# Designing a minibinder for a DUF1259 protein

The target is a DUF1259 domain-containing protein from Paenibacillaceae.

Target sequence: MIIHPARARSGATPQVINGVCTASRVRNNIKPIILGKRSRSFLAIPQAFSFESIGKDGRALCLGETVILTAEINPFITRLRKHNIKVTALHNHWLFDKPNLWYIHFEKKEKPLVFAKEVRNALDVLTTRIVTP

Starting binder: MKFKDIKTVKDLRQWAKENIRNMDGGPYIDVDEVFNEVLSPEEQEEFLEKVKNKKIKSENELLIYLAGIFLLYLLKKYDEQ

All structures and binding outcomes here are computational predictions; none has been measured.

## Mutant 1

Problem: Is the binder carrying p.Asn60Tyr and p.Asp79Asn predicted to bind more strongly?

Solution: No, it is predicted to be far weaker, so the starting design stays. Both positions lie in helix 4, where Asn60 rests against target Ile54 and Asp79 forms a salt bridge with target Arg25. The mutant cannot be placed reliably on the target. Added bulk, lost charge or both could be responsible.

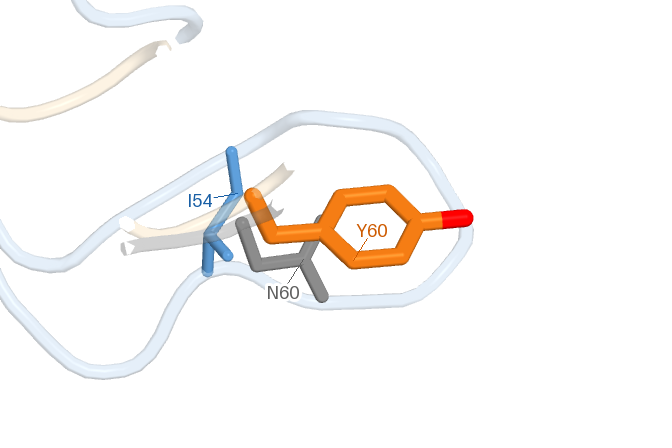
The p.Asn60Tyr mutation, with the old side chain gray, the new one orange and target Ile54 blue. Each close-up shows one of several predicted models, with close polar atoms joined by dashes; some don't hold up in repeat predictions, and the text doesn't count them.

## Mutant 2

Problem: With p.Leu72Phe, does the modelled binder hold the target differently?

Solution: Yes, its predicted hold weakens, and the mutation is dropped. Leu72 in helix 4 fits against target Thr13, Pro14 and Ala23. With phenylalanine, no dependable bound arrangement emerges, perhaps because the rigid ring needs too much room.

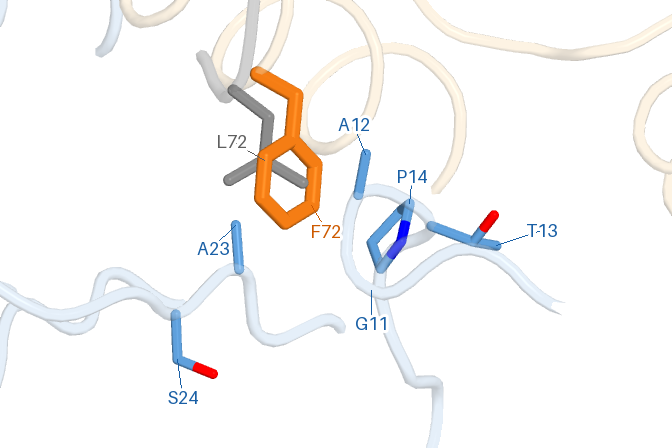
Mutation p.Leu72Phe beside target Thr13, Pro14 and Ala23.

## Mutant 3

Problem: Evaluate p.Leu74Met against the best design so far.

Solution: It is predicted to underperform and is set aside. In helix 4, either side chain meets target Ala116, Lys117 and Arg120, so local contacts do not explain the difference. Farther away, binder Glu43 loses contact with target Arg9 and a hydrogen bond to target Gly11.

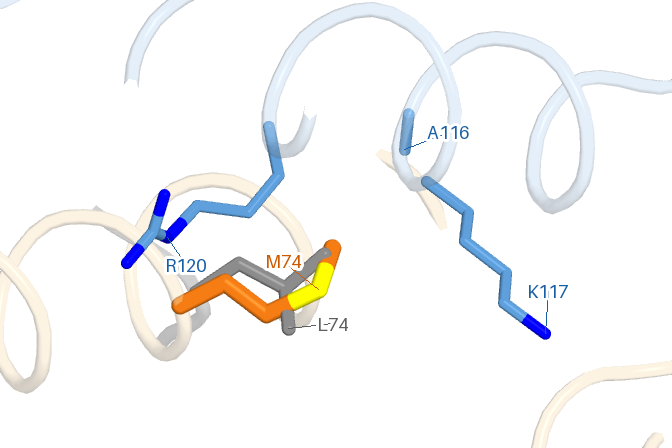
Mutation p.Leu74Met beside target Ala116, Lys117 and Arg120.

## Mutant 4

Problem: Together, p.Glu46Gln and p.Leu63Ala would impair predicted recognition of the target. True?

Solution: True, recognition is expected to suffer, and neither is kept. Neutral glutamine removes the salt bridge from Glu46 in helix 3 to target Arg9. Position 63 in helix 4 has no lasting target contact before or after. The lost charge pair is a plausible cause, but alanine could also loosen the binder's own packing.

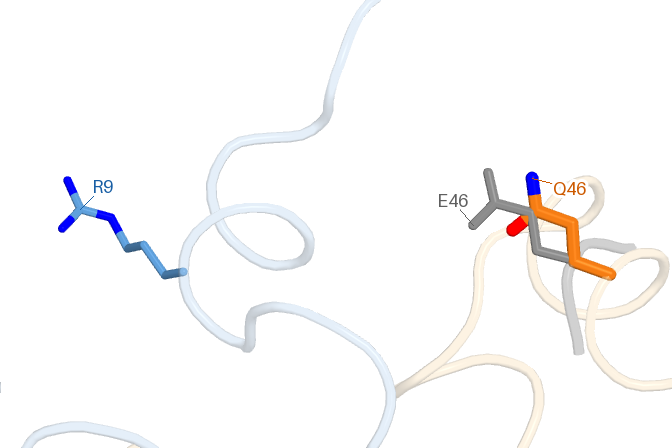
Mutation p.Glu46Gln with target Arg9.

## Mutant 5

Problem: Is the p.Ile69Glu mutant expected to be a stronger binder?

Solution: No, it is computed to be much weaker and is discarded. Ile69 in helix 4 lies against target Pro14, whereas the mutant has no convincing placement. A charged carboxylate is probably a poor partner for proline's nonpolar ring.

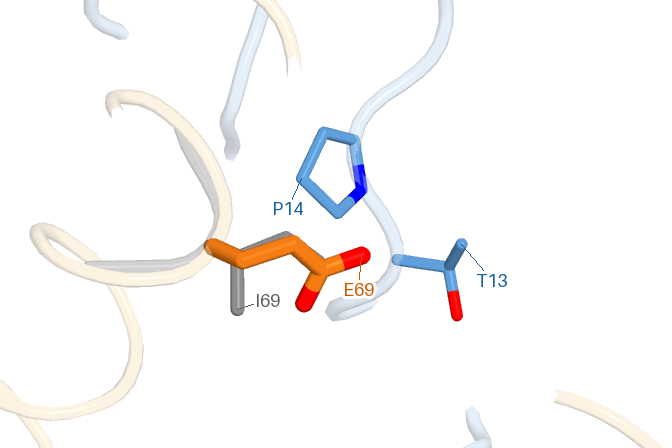
Mutation p.Ile69Glu near target Thr13 and Pro14.

## Mutant 6

Problem: Does swapping in p.Asn60Phe alter the predicted grip?

Solution: Yes, the modelled grip loosens, so asparagine stays. Phenylalanine still touches target Ile54 but finds no new partner, while binder Glu43 loses hydrogen bonds to the backbone of target Ser10 and Gly11. A hydrophobic neighbor apparently does not make this a good site for a ring.

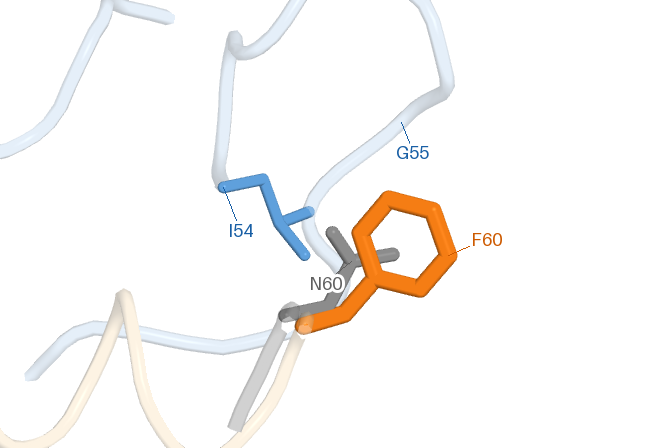
Mutation p.Asn60Phe near target Ile54 and Gly55.

## Mutant 7

Problem: Assess p.Asp79Ala with p.Gln81Ser against the best design so far.

Solution: The pair is predicted to do worse and is left behind. Ser81, at the binder's tail, gains a hydrogen bond from its backbone to target Thr128, but Ala79 only grazes target Arg25. Losing that salt bridge may outweigh the gain, although neither mutation is tested alone.

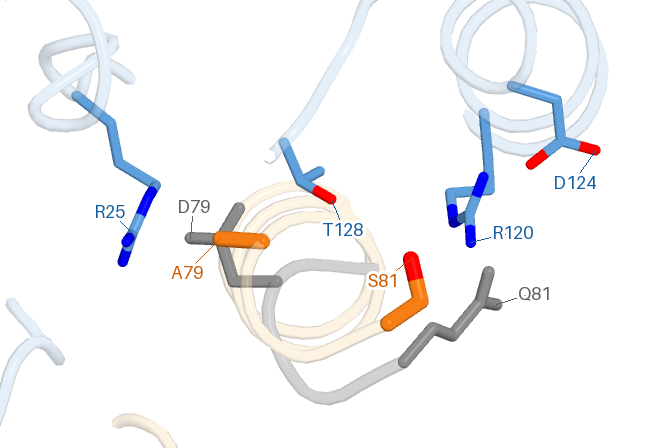
Mutations p.Gln81Ser and p.Asp79Ala with target Arg25, Arg120, Asp124 and Thr128.

## Mutant 8

Problem: Together, p.Ile64Leu and p.Tyr78Arg would impair predicted recognition. True?

Solution: Not true; predicted recognition improves greatly, and both helix 4 mutations carry forward. Leu64 retains target Phe51, Glu52 and Ile54 while trading target Cys21 for Pro112. Arg78 preserves tyrosine's hydrogen bonds to the backbone of target Leu123 and Leu126, despite approaching the positive target Arg120. Arginine is a good donor for backbone carbonyls, but the gain cannot be assigned to either mutation alone.

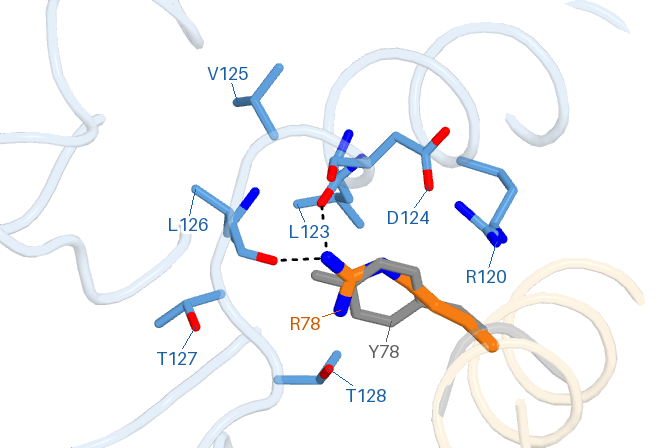
Mutation p.Tyr78Arg among target Arg120, Leu123, Asp124 and Leu126.

## Mutant 9

Problem: Does adding p.Phe47Leu and p.Asn60Glu give a stronger predicted binder?

Solution: Yes, modelled binding is stronger, and both are kept. Position 47 in helix 3 makes no persistent target contact either way, and Glu60 touches target Ile54 as asparagine does. Elsewhere, binder Met23 gains contact with target Ile54 and Pro112, plus a backbone-to-backbone hydrogen bond with target Leu113. The pair may act indirectly by settling helix 1.

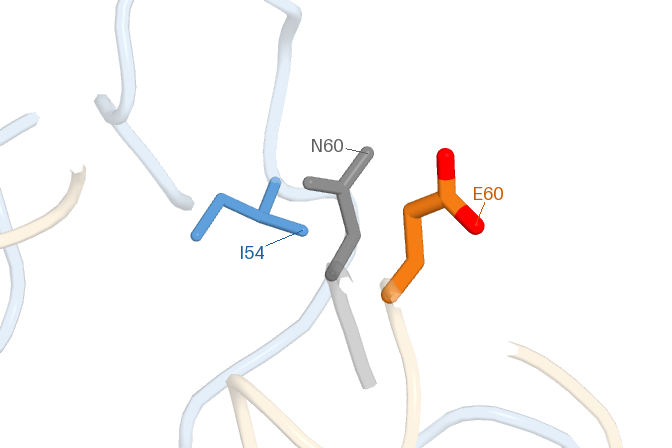
Mutation p.Asn60Glu beside target Ile54.

## Mutant 10

Problem: With p.Asn22Gln and p.Leu75Ile swapped in, does the modelled hold change?

Solution: Not really; it is predicted to be about the same, and neither is adopted. Position 22 in helix 1 only brushes the target with either amide. In helix 4, Ile75 keeps leucine's contacts with target Arg25 and Phe49 and adds target Leu123. Both exchanges preserve side-chain chemistry, which may explain the tolerance.

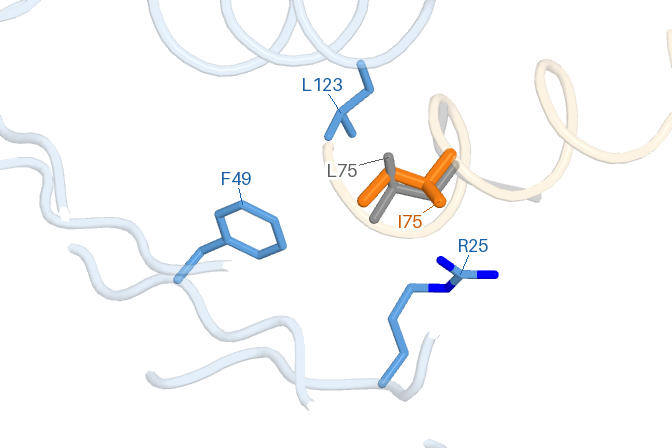
Mutation p.Leu75Ile beside target Arg25, Phe49 and Leu123.

## Mutant 11

Problem: Evaluate how p.Glu61Leu compares with the best design so far.

Solution: It is expected to underperform, so glutamate remains. Glu61 in helix 4 touches target Val16 and Gly19, while leucine keeps only the valine. Binder Met23 also loses its hydrogen bond to target Leu113, suggesting that the effect spreads beyond the mutated site.

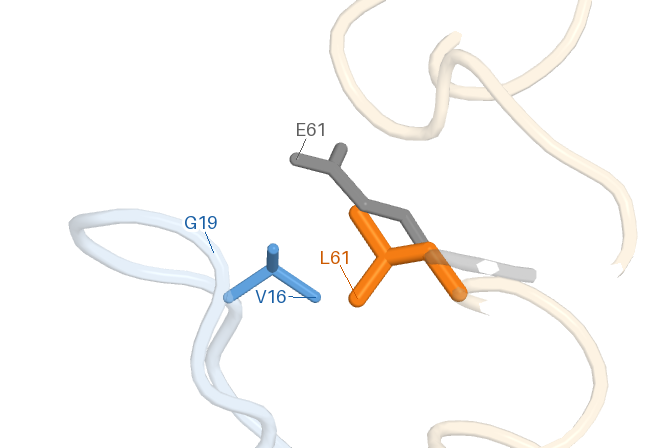
Mutation p.Glu61Leu with target Val16 and Gly19.

## Mutant 12

Problem: Introducing p.Leu74Gln would impair predicted recognition. True?

Solution: True, computed recognition is severely impaired, and the mutation is rejected. Glutamine keeps target Arg120 but gives up target Ala116 and Lys117. The binder shifts, and its Ile20 leaves target Leu113. A polar amide seems ill suited to the nonpolar surface that leucine covers.

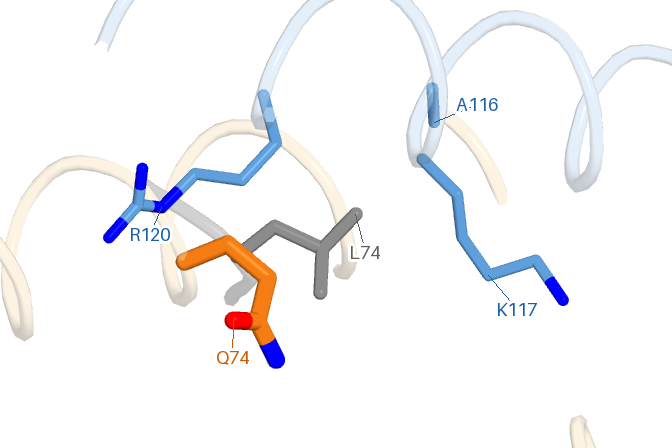
Mutation p.Leu74Gln with target Ala116, Lys117 and Arg120.

## Mutant 13

Problem: Is the mutant with p.Val38Ile and p.Ile69Gly predicted to bind more strongly?

Solution: No, predicted binding is far weaker, and both are dropped. Position 38 in helix 2 loses a marginal contact with target Ala12, and Gly69 scarcely reaches target Pro14. Glycine removes the side chain and tends to destabilize helices, making it the likelier, though unproven, cause.

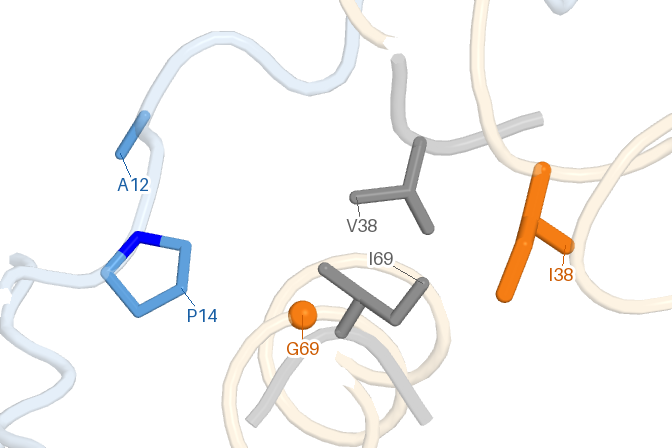
Mutations p.Ile69Gly and p.Val38Ile with target Ala12 and Pro14.

## Mutant 14

Problem: Do p.Leu64Gln and p.Arg78Gln change the predicted hold?

Solution: Yes, the modelled hold weakens, so neither stays. Gln64 retains leucine's partners but puts a polar group against target Phe51 and Ile54. In the best design so far, Arg78 forms a salt bridge with target Asp124 and a hydrogen bond to target Leu126; Gln78 loses both. Either mutation could contribute.

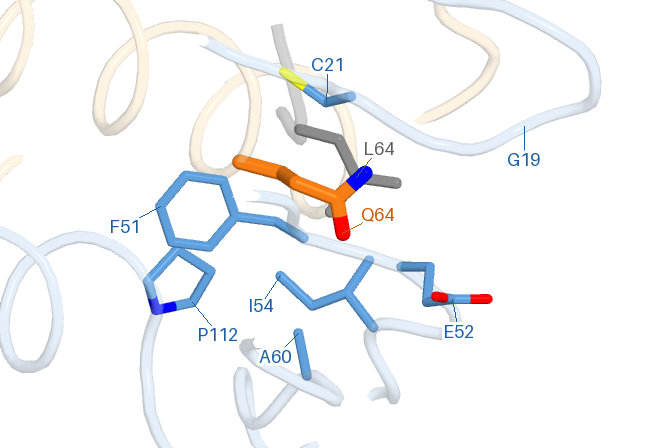
Mutation p.Leu64Gln among target Phe51, Glu52, Ile54 and Pro112.

## Mutant 15

Problem: Assess p.Glu60Ile with p.Arg78Phe against the best design so far.

Solution: The pair is predicted to fall far short and is discarded. Ile60 loses touch with target Ile54. Phe78 lies against target Arg120, Leu123 and Thr128, but its ring cannot supply arginine's hydrogen bonds or salt bridge. Those polar contacts probably matter, though the two mutations' effects cannot be separated.

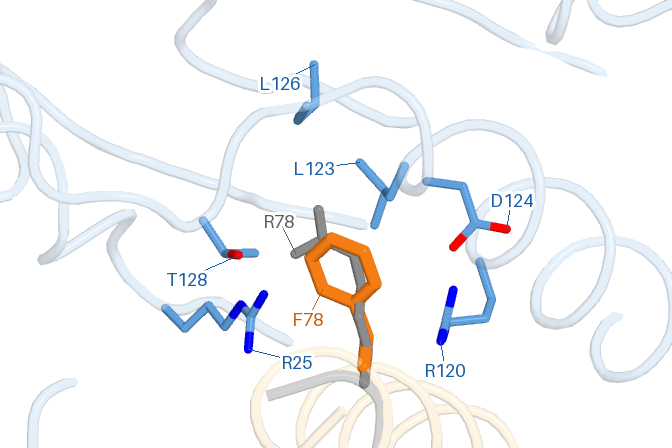
Mutation p.Arg78Phe among target Arg120, Leu123, Asp124 and Thr128.

## Mutant 16

Problem: Introducing p.Asn22Arg would impair predicted recognition. True?

Solution: Not true; recognition is expected to improve, and the mutation is kept. Asn22 skims target Lys56, Asp57, Gly58 and Lys111, while Arg22 skims only target Asp57 and Gly58. Attraction to the aspartate is conceivable, but no salt bridge appears, so the contacts leave the gain unexplained.

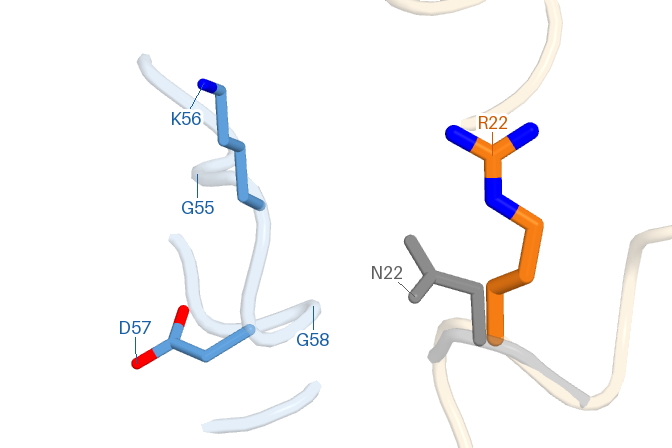
Mutation p.Asn22Arg near target Lys56, Asp57 and Gly58.

## Mutant 17

Problem: Is the p.Leu74Thr mutant a stronger predicted binder?

Solution: No, it is modelled as far weaker, and leucine stays. Threonine keeps target Arg120 but loses target Ala116 and Lys117. The binder moves and sheds helix 1 contacts. Threonine is probably too short and polar to replace leucine here.

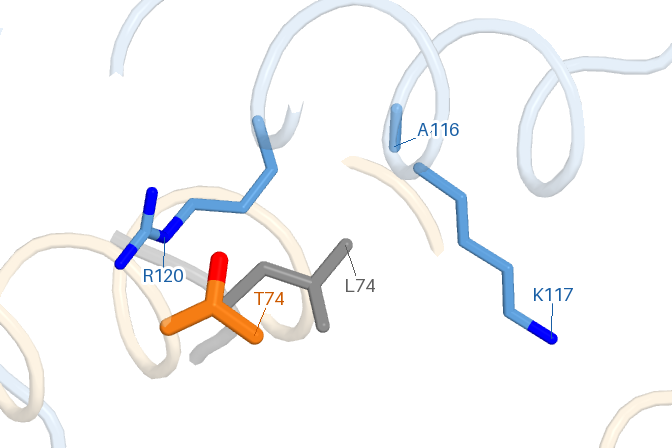
Mutation p.Leu74Thr with target Ala116, Lys117 and Arg120.

## What the target wants

The best design overall is mutant 16, predicted to bind far better than the start, with a confidently modelled interface. It carries p.Asn22Arg, p.Phe47Leu, p.Asn60Glu, p.Ile64Leu and p.Tyr78Arg.

Final binder: MKFKDIKTVKDLRQWAKENIRRMDGGPYIDVDEVFNEVLSPEEQEELLEKVKNKKIKSEEELLLYLAGIFLLYLLKKRDEQ

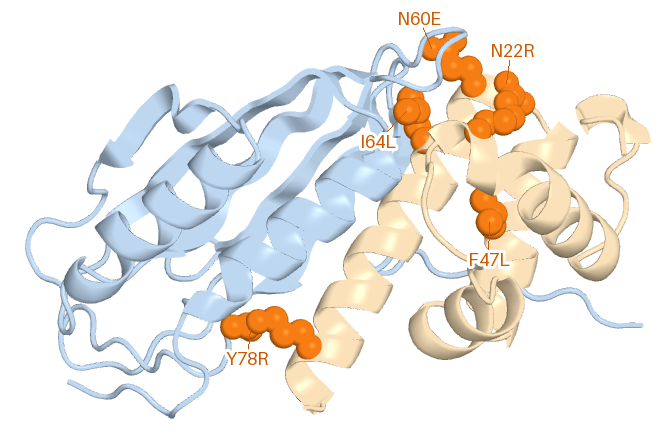
The whole final complex, with the target pale blue, the binder pale orange and side chains that differ from the start as orange spheres.

The predictions favor a hydrophobic face on binder helix 4. Leu64, Ala67 and Leu71 cover target Phe51; Tyr65, Ile69 and Leu72 surround target Pro14; and Phe70 and Leu74 meet target Ala116 and Lys117. Leucine is preferred at 74 over methionine and especially over glutamine or threonine. From helix 1, Ile20 and Met23 add contacts with target Leu113.

Around this face, the predictions favor charged binder residues: Arg78 for target Asp124 and the nearby backbone, Asp79 for target Arg25, and Arg22, Glu60 and Glu61 at the edge. Support for Glu60, Leu64, Arg78 and Asp79 comes from paired mutations and is less certain.

The predictions argue against aromatic rings at binder positions 60 and 72, leucine at 61, polar side chains at 74, and glutamate or, probably, glycine at 69.